# A helical minibinder against a clostridial CGGC domain

A glycine sits in the loop between a helix and a strand of the target, a CGGC domain-containing protein from Clostridium sp. With no side chain, it lets a partner come right up to the backbone. The binder is a helical protein of 66 residues.

Target: MKNIGIMVCNKVSYICTGSGCFNAFNNKKKAFEIYKEEEVSLGGFFHCNGCGKEHEGELVDKLKVLKKKDVEVIHMALCIDVECSNSERLEKIITDNGFLIVRGTH

Starting binder: SQLDRMVAGLQSLIDITPDAQVRERARVRLAALRRKFARMKREGASEAERSEFRGELNRVVASLMN

Here is the predicted structure of the unmutated complex.
């Protein structure tokens, strides 16, 4: 069983219910289609903590918690592609903390 | 190690990829990366080299989603 996480954009997290991401995950749609013949669990749903280097340590701390819970893959949610100008930096931080990354949810 | 786990995880994602051509191209890329990883273990690698290698693994993941 693969354990995955979903990271969303901090800017939209105040109005986002997560419903689209959970719907896609629960029905193995779009970016989750790769798991259609595999058991998968959602081990985390979290935001990036915001832009700027002062928030990177906070994100790293959350990633360390997810690693201890055996999260292997992080899906960077669609809202990051739409709203975030910092997505390449976030991808590098996640990569350097030893996660596989899939860009996308819905 | 962290890199060993990432390589194993990538192998697992490749193995469950349904498109045979995508899967086989990714297997070829991973084989080359495994040889590079073996050299890094033998000769030592800087943190910059390890960071680049993690990036290469995730570029293979991205190719599975095409």

The binder's first helix reaches from that glycine, Gly98, to the target's Lys2, Ile34 and Glu38. Its third helix runs past the target's Thr95 and Asp96 and over the strand from Leu100 to Val102. All structures and outcomes described here are computed, and none has been measured. Each trial makes one mutation in the parent, the best design so far, and is compared with it.

## The two contact helices

Trial 1 is Asp15Asn, in the first helix, where the aspartate has no steady contact with the target. Computed binding goes down sharply, and the variant cannot be placed on the target with confidence. The contacts do not explain this, and the starting design remains the parent.

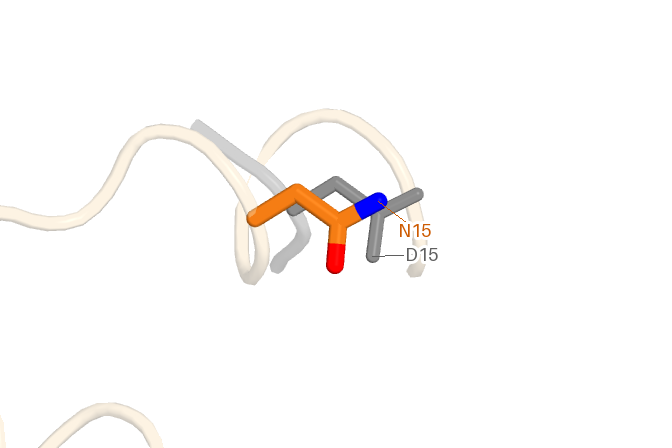
Asp15Asn, with no target residue near enough to draw; close-ups show the old side chain in gray, the new in orange and target residues in blue. Throughout, dashed lines are the polar contacts of just the one model drawn; the text goes by what most predictions agree on, which may be fewer bonds.

Trial 2 makes Arg54Lys in the third helix. The arginine rests against the target's Thr95 and Asp96, forming a salt bridge with the latter. Computed binding goes up, and Lys54 is carried forward. The lysine touches the same residues but trades the salt bridge for a hydrogen bond to the Asp96 backbone, while the binder's Gln2 gains one to the backbone of the target's Asn97. A compact positive tip may suit the exposed carbonyls at the end of this target helix.

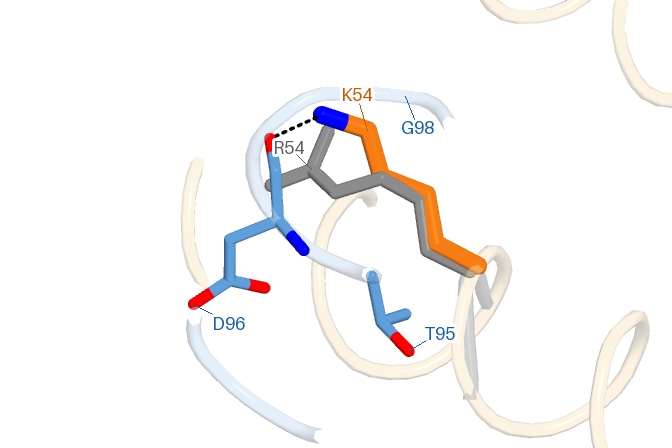
Arg54Lys beside the target's Thr95, Asp96 and Gly98.

In trial 3, Ile16Leu changes a first-helix residue that lies against the target's Ile34 and Glu38. Computed binding goes up, so Leu16 joins the parent. The leucine keeps only the Glu38 contact, which makes added packing an unlikely explanation. Leucine generally suits a helix better than the beta-branched isoleucine, and that may be the benefit.

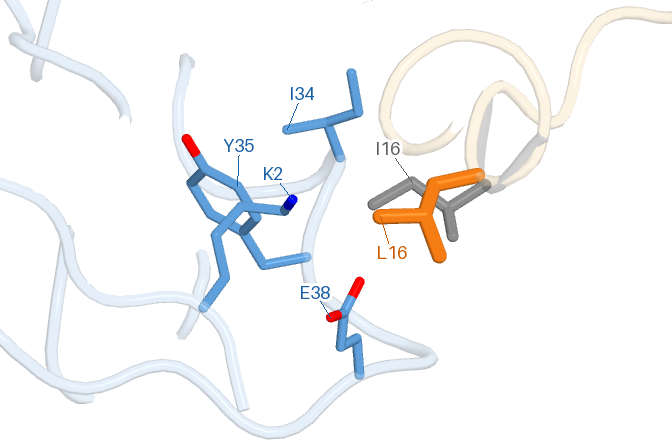
Ile16Leu with the target's Lys2, Ile34, Tyr35 and Glu38.

## Around the target's Gly98 and Lys2

Trial 4 is Gln2Glu. The binder's glutamine covers the target's Gly98 and hydrogen-bonds to the Asn97 backbone. Computed binding goes down steeply, with no reliable docking. Glutamate has much the same shape but cannot donate a hydrogen bond, and probably presents a negative charge to backbone oxygens.

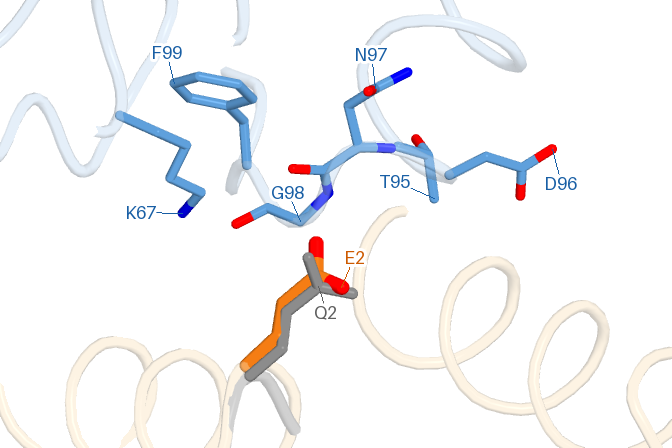
Gln2Glu, overlaid on the earlier design's pose, near the target's Asn97, Gly98 and Phe99.

Lys54Thr, in trial 5, replaces the lysine that leans on the target's Thr95 and bonds to the Asp96 backbone. Computed binding goes down a long way, and the binder's position becomes uncertain. Threonine is uncharged and probably too short to make the same bond.

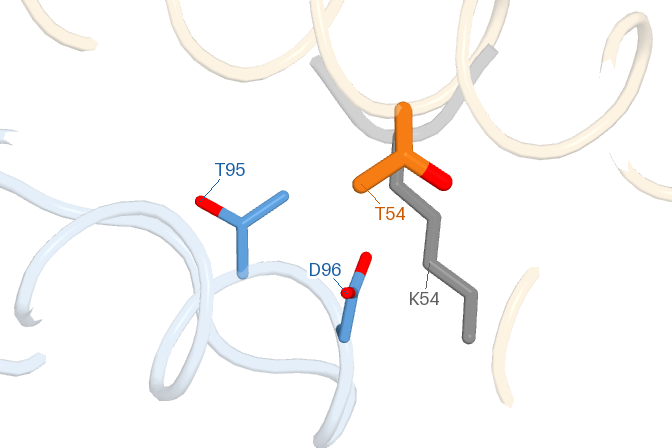
Lys54Thr, overlaid on the earlier design's pose, with the target's Thr95 and Asp96.

Trial 6 makes Leu13Glu in the first helix, where the parent's leucine nestles against the target's Lys2 and Ile34. Computed binding goes down sharply, leaving no trustworthy model of the complex. Although a lysine is nearby, the leucine probably uses its hydrocarbon stem, and a carboxylate would be costly to bury there.

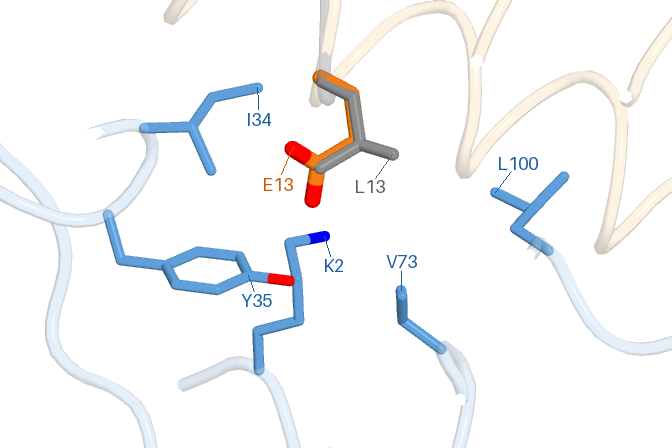
Leu13Glu, overlaid on the earlier design's pose, among the target's Lys2, Ile34, Tyr35, Val73 and Leu100.

Trial 7 is Met6Val, at a first-helix residue lying across the target's Gly98 and Leu100. Again computed binding goes down heavily, and no placement is convincing. Valine may be too short to fill the space over the glycine, and it is less comfortable in a helix.

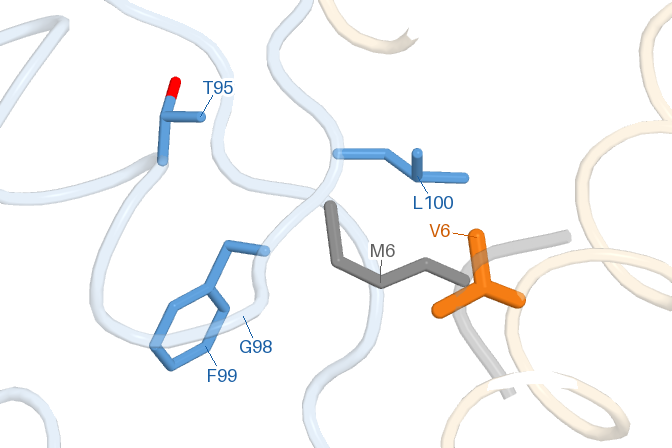
Met6Val, overlaid on the earlier design's pose, facing the target's Gly98, Phe99 and Leu100.

Trial 8 repeats Asp15Asn, now alongside Lys54 and Leu16, with the aspartate still making no lasting target contact. Computed binding goes down sharply here too, without a dependable pose. The charge might matter within the binder itself, but the contacts offer no evidence.

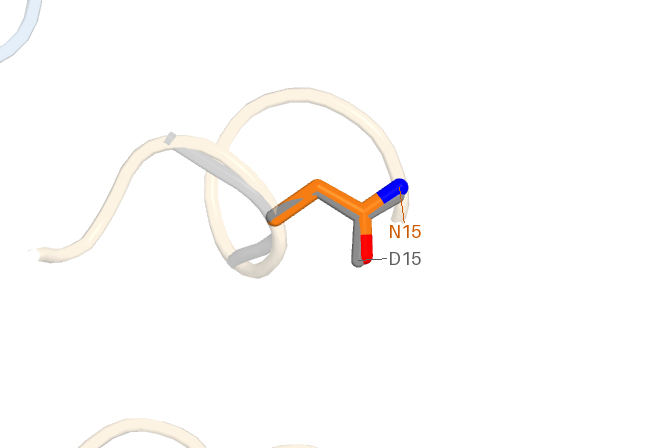
Asp15Asn, with no target residue close enough to show.

In trial 9, Ser12Gln lengthens a first-helix side chain that hydrogen-bonds to the target's Lys2. Computed binding goes down by a wide margin, and the docking is unresolved. Glutamine can also accept a hydrogen bond, so the likelier problem is that it overshoots a gap suited to serine.

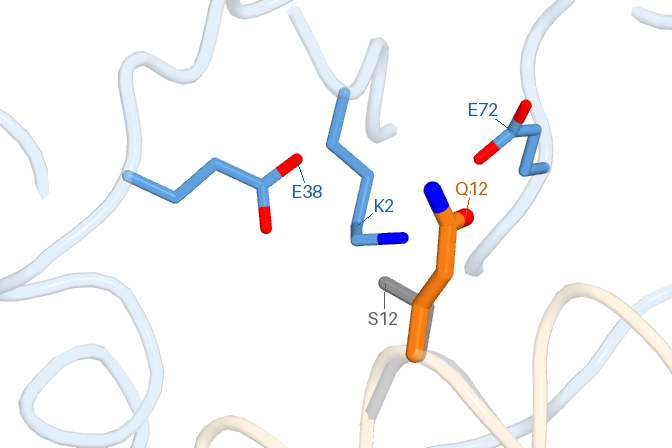
Ser12Gln, overlaid on the earlier design's pose, near the target's Lys2, Glu38 and Glu72.

## The target's helix end and hydrophobic patch

Trial 10, Lys54Glu, reverses the charge that meets the target's Thr95 and Asp96. Computed binding goes down steeply, and the binder finds no well-defined position. Glutamate cannot donate the backbone hydrogen bond and is probably repelled by Asp96.

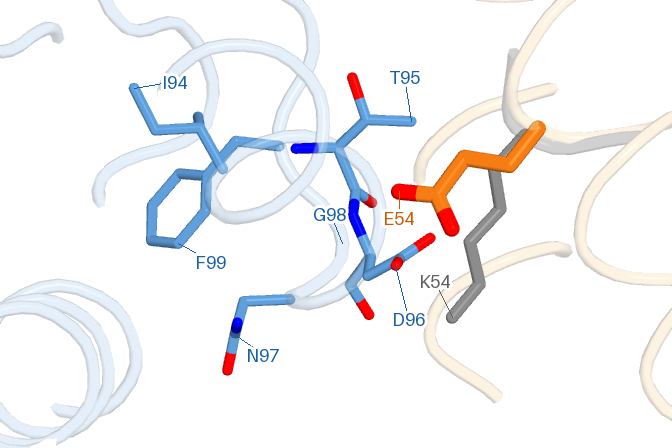
Lys54Glu, overlaid on the earlier design's pose, beside the target's Thr95, Asp96 and Asn97.

Trial 11 swaps isomers with Leu13Ile, at the binder's contact with the target's Lys2 and Ile34. Computed binding goes down sharply, with no credible arrangement of the two chains. Since glutamate and an equally greasy isomer both fare badly, this position appears to need leucine's shape as well as its hydrophobicity.

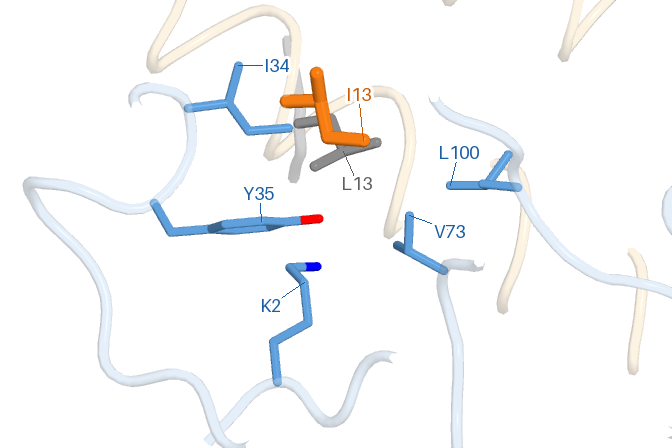
Leu13Ile among the target's Lys2, Ile34, Tyr35, Val73 and Leu100.

Trial 12 is Lys54Gln, again at the lysine touching the target's Thr95 and bonded to the Asp96 backbone. Computed binding goes down a great deal, and the complex is poorly defined. Glutamine can donate hydrogen bonds, so that ability alone seems insufficient without lysine's reach or charge.

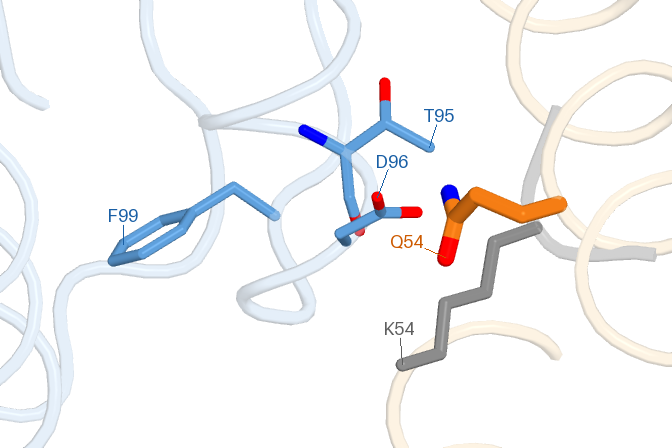
Lys54Gln, overlaid on the earlier design's pose, with the target's Thr95, Asp96 and Phe99.

Trial 13 makes Leu64Tyr late in the third helix, where the leucine has no consistent partner on the target. Computed binding goes down heavily, and no pose can be trusted. The interface contacts give no reason, though a bulky ring could disturb the packing of the binder's own helices.

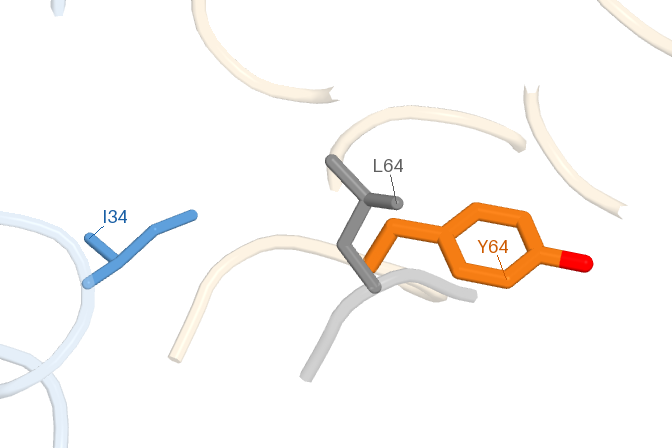
Leu64Tyr, overlaid on the earlier design's pose, near the target's Ile34.

With Lys54Arg, trial 14 restores the original residue in place of the lysine contacting the target's Thr95 and Asp96. Computed binding goes down sharply, and the docking loses its certainty. Positive charge alone is apparently not enough. Yet arginine does dock in the starting design, which differs from this variant only at position 16. The two positions may be coupled, or the prediction may be fragile.

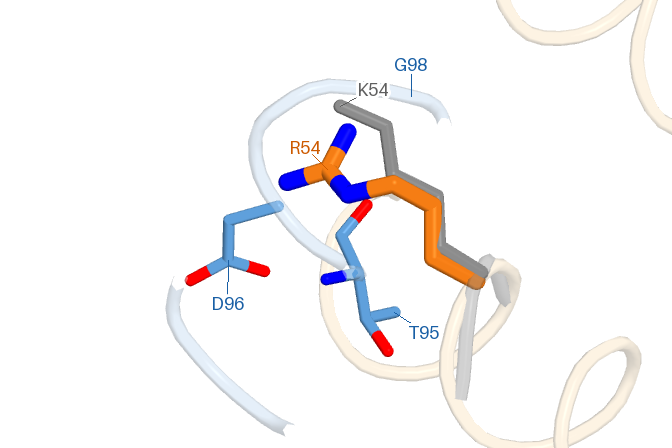
Lys54Arg, overlaid on the earlier design's pose, beside the target's Thr95, Asp96 and Gly98.

## The target's loop from Ala31 to Glu38

Trial 15 is Leu16Gln, at the leucine resting against the target's Glu38. Computed binding goes down. The glutamine keeps that contact and adds a hydrogen bond to Glu38, but the binder's Ser12 loses its bond to the target's Lys2. A new bond at the rim, competing with water, probably does not repay that loss.

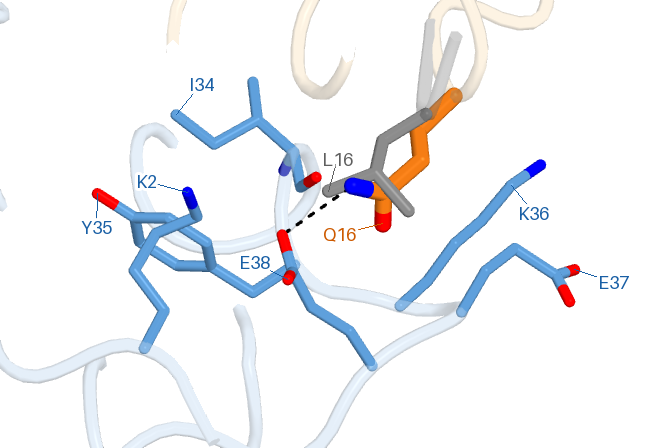
Leu16Gln with the target's Lys2, Ile34, Tyr35 and Glu38.

Trial 16 makes Met65Phe near the end of the third helix, where methionine touches the target's Ala31 and Val102. Computed binding goes up, and Phe65 becomes part of the parent. The ring keeps both partners and also reaches the target's Ile34. A broad, rigid side chain probably covers this nonpolar patch better than a thin, flexible one.

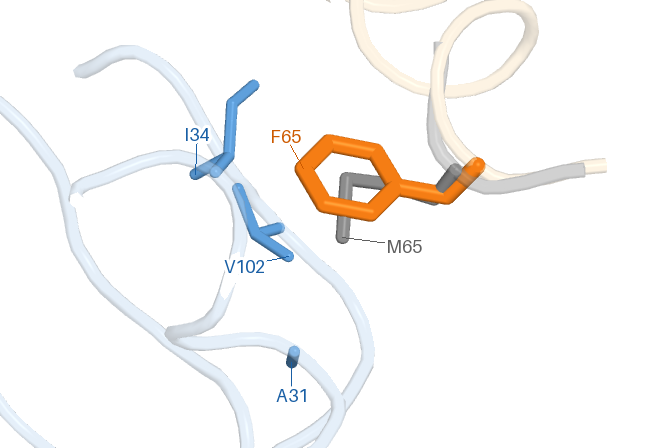
Met65Phe against the target's Ala31, Ile34 and Val102.

## The target's strand edge and flanking loops

Trial 17 is Asn58Asp, in the middle of the third helix. The asparagine hydrogen-bonds to the target's Thr95 and to the backbone of Phe99 and Ile101, and fits against Leu100 and Ile101. Computed binding goes down steeply, with no secure placement. An amide can both donate and accept hydrogen bonds along a strand edge, whereas aspartate only accepts, so the network probably breaks.

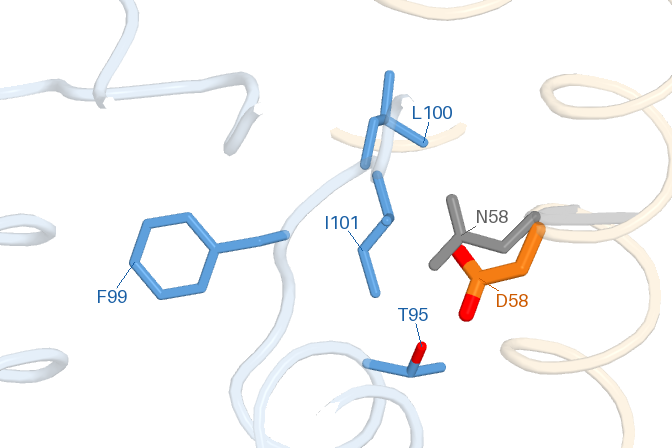
Asn58Asp, overlaid on the earlier design's pose, with the target's Thr95, Phe99, Leu100 and Ile101.

In trial 18, Met6Leu replaces the methionine spanning the target's Gly98 and Leu100. Computed binding goes down. Leucine retains both contacts and even adds the target's Phe99, so touching more is no guarantee of a better fit. Taken with valine, this suggests that a long, unbranched chain settles best here.

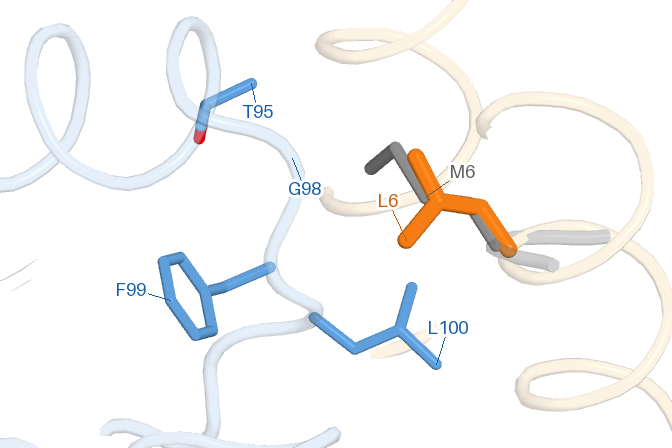
Met6Leu facing the target's Gly98, Phe99 and Leu100.

Trial 19 makes Thr17Ala in the loop after the first helix, where the threonine only grazes the target's Ile34. Computed binding goes down. Alanine makes no steady contact, and the binder's Leu13 shifts from the target's Ile34 to Leu100. The threonine may help to position the helix end, and Leu13 with it.

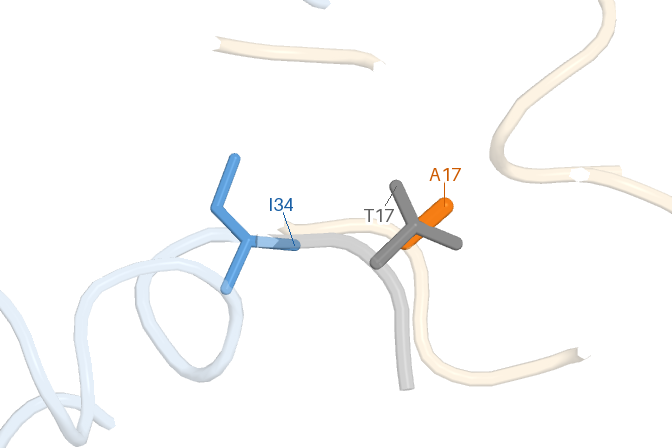
Thr17Ala near the target's Ile34.

## What the target wants

The best design is the one from trial 16, carrying Ile16Leu, Arg54Lys and Met65Phe. Its computed binding is far above that of the start, and its interface is predicted with confidence.

Final binder: SQLDRMVAGLQSLIDLTPDAQVRERARVRLAALRRKFARMKREGASEAERSEFKGELNRVVASLFN

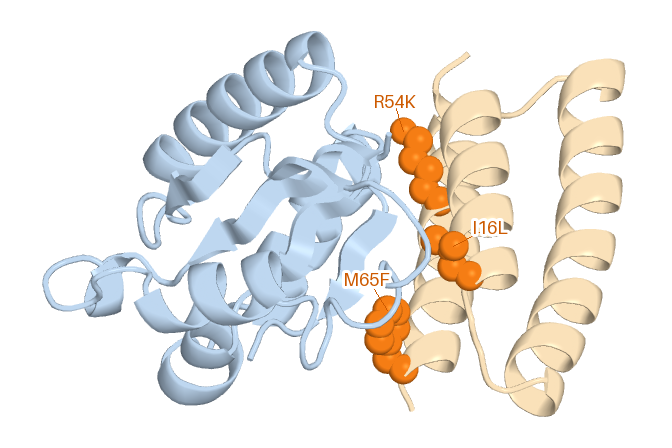
The final complex, with the target in pale blue, the binder in pale orange and the side chains that differ from the start as orange spheres.

The predictions favor precisely matched polar groups along the target's backbone from Asp96 to Ile101. On the binder, that means amides at Gln2 and Asn58, and lysine at position 54 over every alternative tried. They also favor the small Ser12 opposite the target's Lys2.

For packing, they favor the binder's unbranched Met6 over the target's Gly98, Leu13 against Lys2 and Ile34, Leu16 beside Glu38, and an aromatic Phe65 across Ala31, Ile34 and Val102. The binder's Ser51 also bonds to the target's Lys92 and Asp96, and its Val61 touches Leu100, but neither is tested. Nor is its Arg5, which lies near the like-charged Lys67 of the target.

The predictions argue against acidic residues at binder positions 2, 13, 54 and 58, and against beta-branching at 6, 13, 16 and 54. They also favor keeping the binder's Asp15, Thr17 and Leu64, since the substitutions tried there lower computed binding even though these residues have little or no contact with the target.